The target was an MmcQ/YjbR family DNA-binding protein from Nocardioidaceae: MLNRVVGGGWHDRLVSPSEPLSSHQVVEMSTTLPDVLLKEGVNWTNITFKGKGFAWVNHPENRAMIKAHHDERAALLATSPEVYEAGWATNSSAWVTVHLERADADEVFELLEEGWRMTATKKAIRALDESRG

The starting binder was a nanobody, numbered sequentially along its chain: QVQLQESGGGSVQAGGSLRLSCVASGSGIRLIDADWYRQAPGKQRELVAGITGSGRLKYGDFVKGRFTISRDNAKNTVYLQMDSLKPEDTAVYYCAAVILEPDGVLNDYWGHGTQVTVSS

The site lay mostly on target strands rich in tryptophan. In the binder's CDR3, V98, L100 and L106 packed against target W44 and W56, while D103, L106, N107 and D108 hydrogen-bonded to target G53, N46, K39 and V42, respectively. In CDR1, R30 rested on target W88, and in CDR2, R56 formed a salt bridge with target E61. Nothing was measured in a lab: every structure and outcome was computed.

## Candidate 1

R30→Q/S54→G/L100→A was disfavored by the calculation relative to the start. Q30 kept contact with target W88 and added a hydrogen bond, but A100 lost the packing on target W56, probably because a methyl group could not reach it. Binder N107 also lost its bond to target K39.

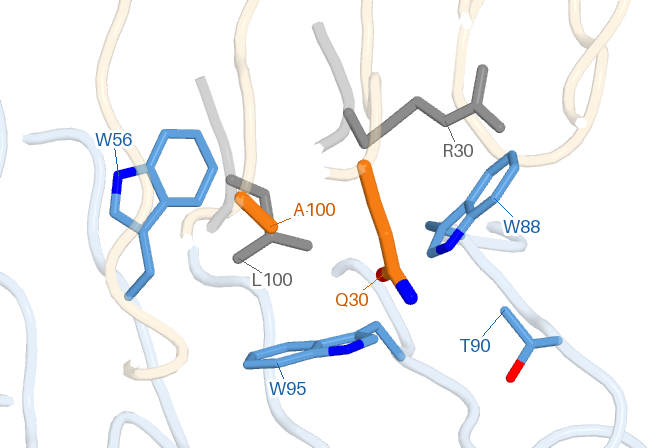
R30→Q and L100→A near target W56, W88 and W95, with old side chains gray, new ones orange and target residues blue. Each close-up shows one of several predicted models, with close polar atoms joined by dashes; the text counts only contacts that most of the models share.

## Candidate 2

The calculation strongly disfavored R30→L/G104→R/V105→S/D108→T. No reliable binding arrangement emerged, so new contacts could not be read. Position 104 had sat beside target N46, G53 and W95, where arginine may have been too bulky.

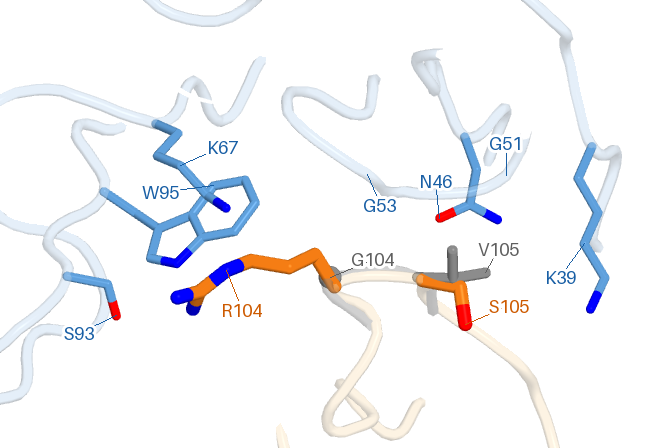
G104→R and V105→S, overlaid on the earlier pose near target N46, G53 and W95.

## Candidate 3

D103→Y/G104→S/L106→E was also heavily disfavored, and its placement was uncertain. L106 had packed on target W44 and W56, and burying a carboxylate against those rings would likely be costly.

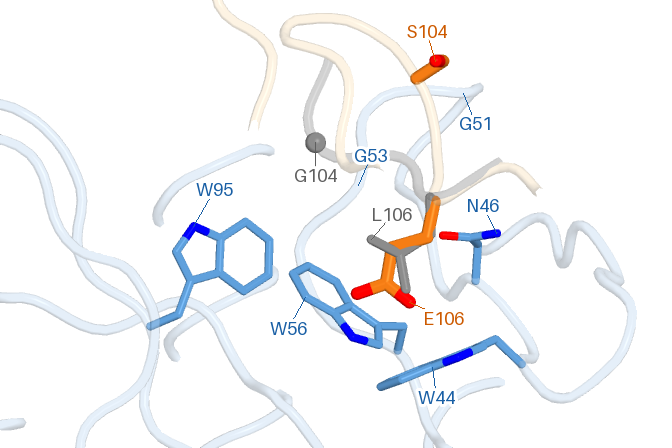
L106→E and G104→S, overlaid on the earlier pose near target W44, N46 and W56.

## Candidate 4

L100→V/D103→W/L106→E/D108→N was disfavored by a wide margin. The model again could not settle on a pose. All four positions had contacted the target, so glutamate at 106 was only one possible cause.

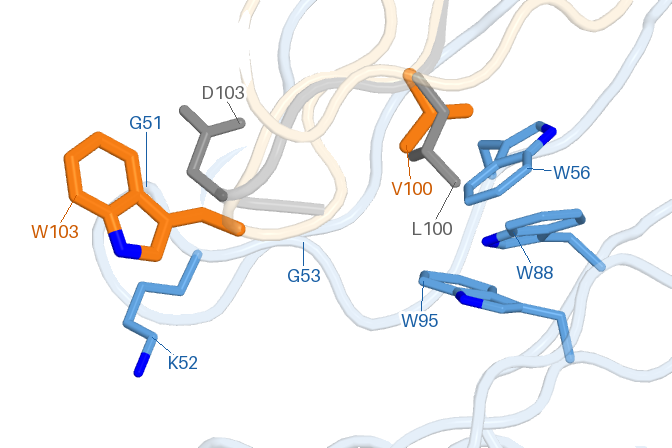
D103→W and L100→V, overlaid on the earlier pose near target G53, W56 and W95.

## Candidate 5

R56→K/D108→G was strongly disfavored, with no dependable complex to inspect. Lysine retained the charge that had paired with target E61, whereas glycine removed a side chain that had packed on target V42. Either mutation could have been responsible.

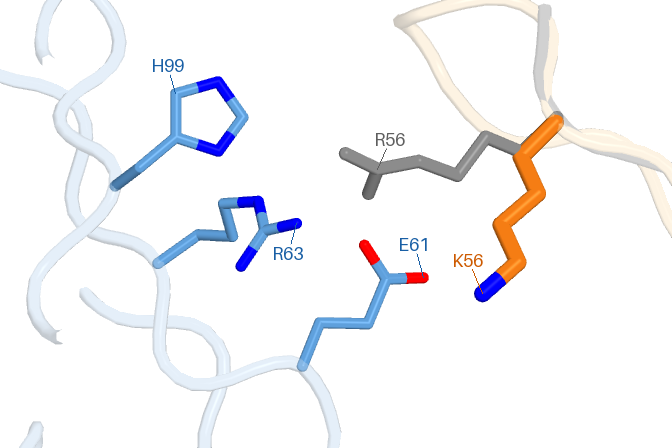
R56→K, overlaid on the earlier pose near target E61 and R63.

## Candidate 6

The calculation sharply disfavored L100→F/D103→E/L106→I/D108→N. The binder shifted: F100 moved from target W56 to W88 and W95, and I106 traded target W44 for W95. E103 lost the backbone bond to target G53, which suggested that new aromatic packing could not make up for a displaced loop.

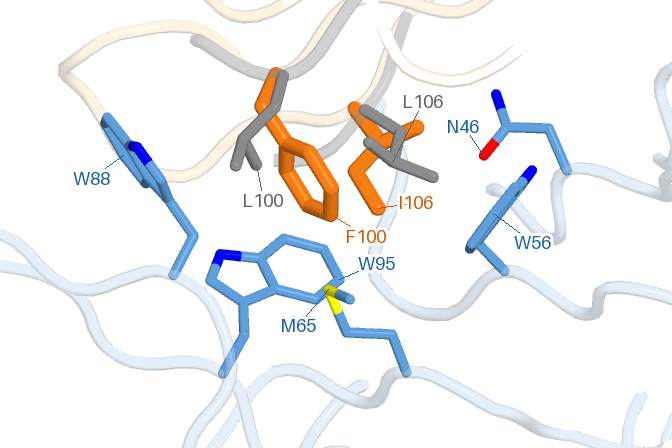
L106→I and L100→F near target W56, W88 and W95, with the old binder overlaid on the new pose.

## Candidate 7

R30→Y/V98→M/L106→I was favored and became the working design. Y30 packed on target W88, and M98 reached both target W44 and W56. I106 kept its predecessor's contacts, adding packing on target N46 and a backbone bond to target K39. Binder G104 and D108 gained hydrogen bonds to target N46 and W44, respectively. Isoleucine's branched side chain suits an extended backbone and may have helped seat the loop, though no mutation was tested alone.

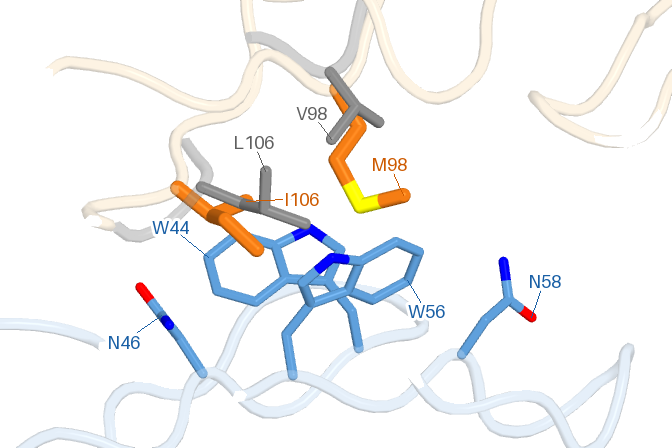
L106→I and V98→M near target W44, N46 and W56.

## Candidate 8

Against the new working design, Y30→F/D103→E/D108→E was heavily disfavored despite its conservative chemistry. The pose shifted, F30 and E103 had no stable contacts, and E108 lay on target W44 without hydrogen-bonding to it. Backbone bonds to target K39, N46 and G53 were lost, perhaps because the longer acids fitted poorly.

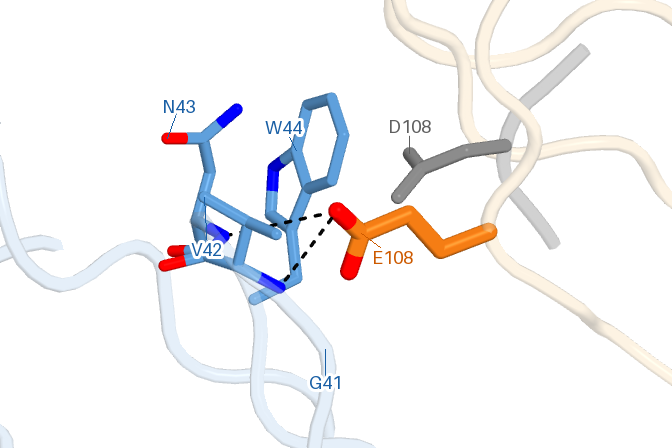
D108→E near target V42 and W44.

## Candidate 9

T52→A/G104→H was strongly disfavored and gave no trustworthy pose. T52 had only grazed target E61, while G104 had bonded to target N46 through its backbone, making crowding by histidine the more plausible cause.

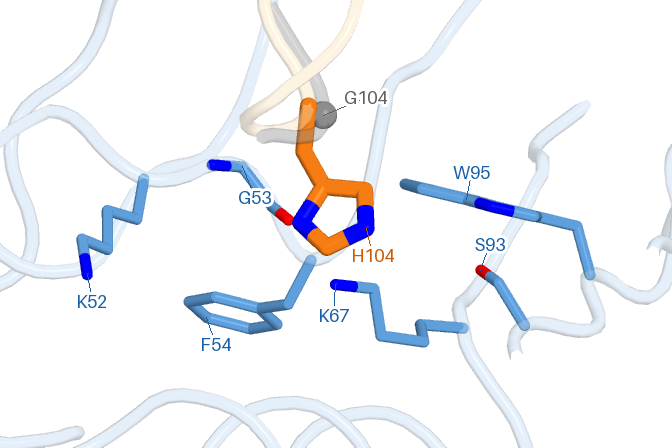
G104→H, overlaid on the earlier pose near target G53, K67 and W95.

## Candidate 10

The calculation disfavored G104→D/V105→L/I106→V/D108→Y by a large margin. The binder docked differently, with D104 forming a salt bridge to target K67 and Y108 packing on target W44 and W56. These contacts apparently did not compensate for losing the backbone bonds from positions 104 and 106 to target N46 and K39.

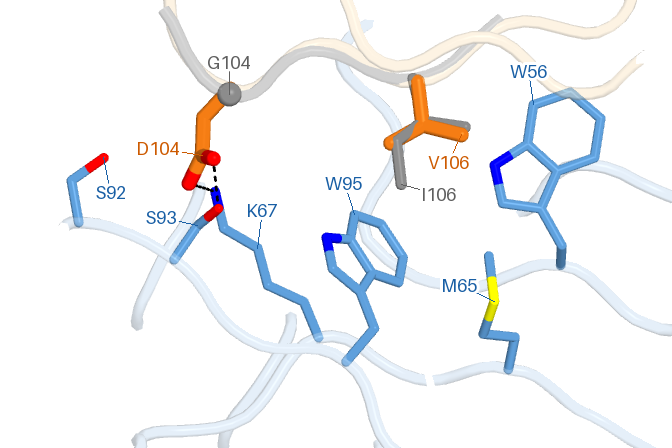
I106→V and G104→D near target W56, K67 and W95, with the old binder overlaid on the new pose.

## Candidate 11

G55→K/M98→V was favored, and both mutations were carried forward. The restored valine still covered target W44 and W56, so methionine's length seemed unnecessary. K55 made no lasting contact, leaving the gain unexplained at the mutated positions. Elsewhere, binder I32 met target M65, D33 formed a salt bridge with target R63, and D108 bonded to the backbone of target V42.

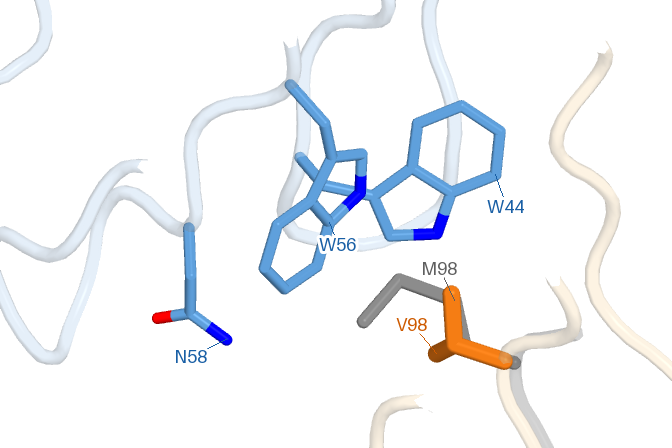
M98→V near target W44 and W56.

## Candidate 12

L100→I/G104→R/N107→T was sharply disfavored. I100 preserved the working design's packing on target W88 and W95, but R104 gave up the bond to target N46 and brought its positive charge near target K67, a likely repulsion. In the shifted pose, neither T107 nor I106 bonded to target K39.

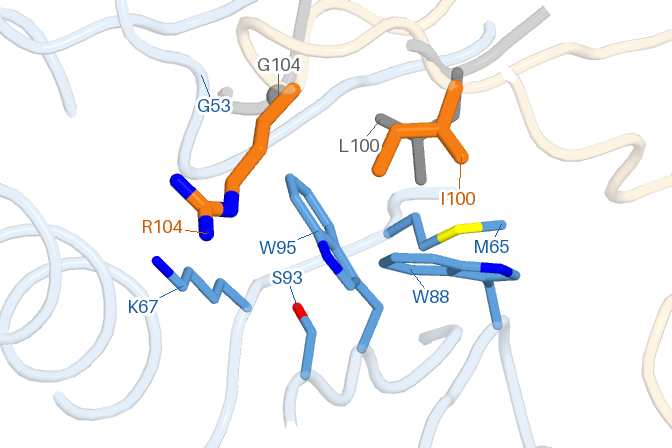
G104→R and L100→I near target K67, W88 and W95.

## Candidate 13

The calculation disfavored T52→R/G104→H. R52 reached target E61 but also approached the like charge of target R63. H104 packed on target G53, K67 and W95, while the backbone bonds to target G53 and N46 disappeared. A side chain at 104 seemed to pry the loop from the strands.

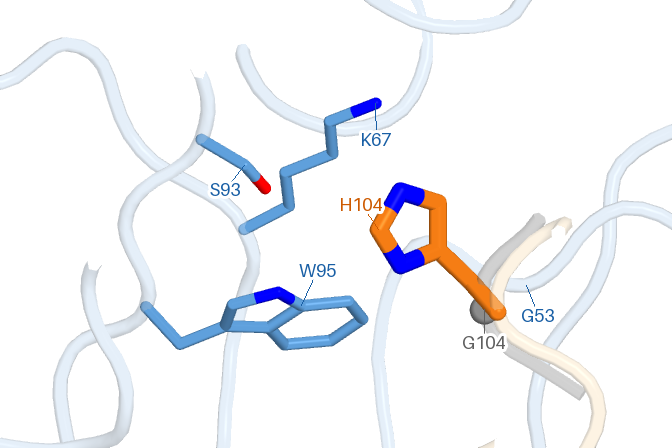
G104→H near target G53, K67 and W95.

## Candidate 14

Y30→I/S54→G/K55→G/I106→P was heavily disfavored. I30 still touched target W88, and P106 still packed on target W44 and W56. Proline has no backbone NH, however, which probably contributed to the loss of this position's hydrogen bonds. The pose shifted, and binder D103 and N107 lost their bonds too.

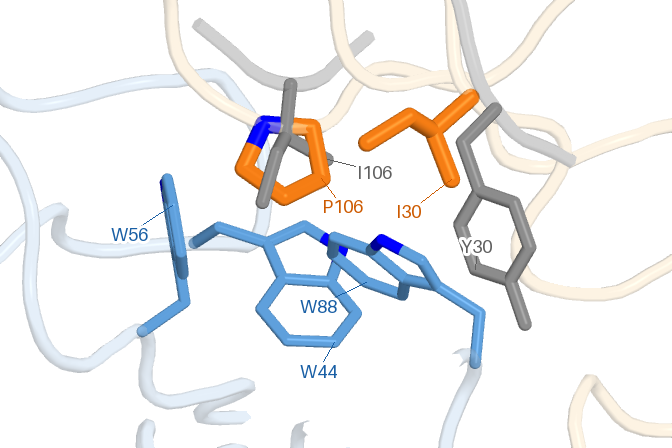
I106→P and Y30→I near target W44, W56 and W88, with the old binder overlaid on the new pose.

## Candidate 15

I29→F/I32→T/T52→S/I106→V was favored by the calculation, and all four mutations were kept. V106 preserved isoleucine's packing and backbone bonds, so valine itself was unlikely to explain candidate 10. T32 stayed on target W56 but left M65, which binder Y30 then contacted, perhaps using the freed space. F29 and S52 only brushed the target.

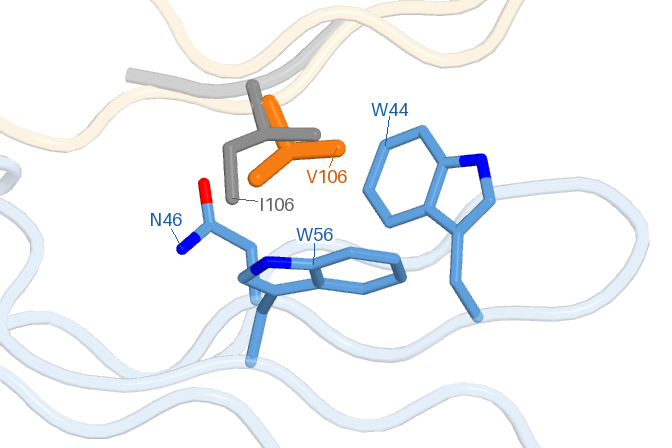
I106→V near target W44, N46 and W56.

## The final design and the site

Candidate 15 was the best overall, strongly favored over the start and with a confidently predicted interface: QVQLQESGGGSVQAGGSLRLSCVASGSGFYLTDADWYRQAPGKQRELVAGISGSKRLKYGDFVKGRFTISRDNAKNTVYLQMDSLKPEDTAVYYCAAVILEPDGVVNDYWGHGTQVTVSS

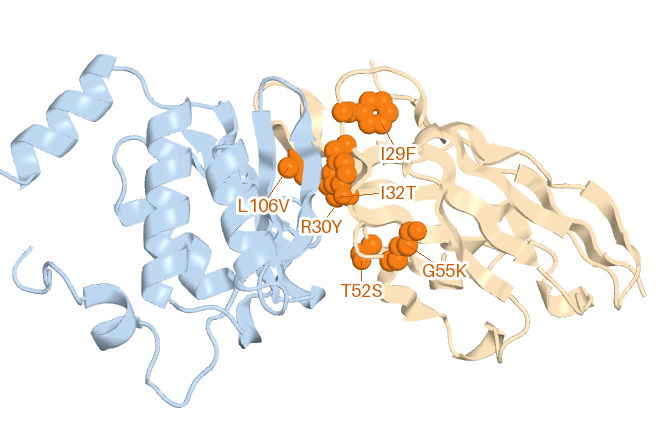
The final complex, with the target pale blue, the binder pale orange and side chains that differ from the start as orange spheres.

The predictions favored a CDR3 held against the target's strands by backbone hydrogen bonds: binder D103 to target G53, G104 to N46, and V106 to K39 and N46. Aliphatic side chains covered the target's tryptophans, with valine at 98 and valine or isoleucine at 106 on W44 and W56, and leucine at 100 on W88 and W95. Binder N107 and D108 added hydrogen bonds to target K39 and W44. From CDR1, Y30 covered target M65, G87 and W88, T32 packed on target W56, and D33 paired with target N58 and R63.

Every candidate that replaced L100, D103, G104 or D108 was disfavored, as was each with glutamate or proline at 106, although these mutations always came with others. The predictions therefore favored keeping glycine at 104, the short acids and an uncharged 106, while avoiding added positive charge near target R63 or K67 and any new contact gained at the cost of the backbone bonds.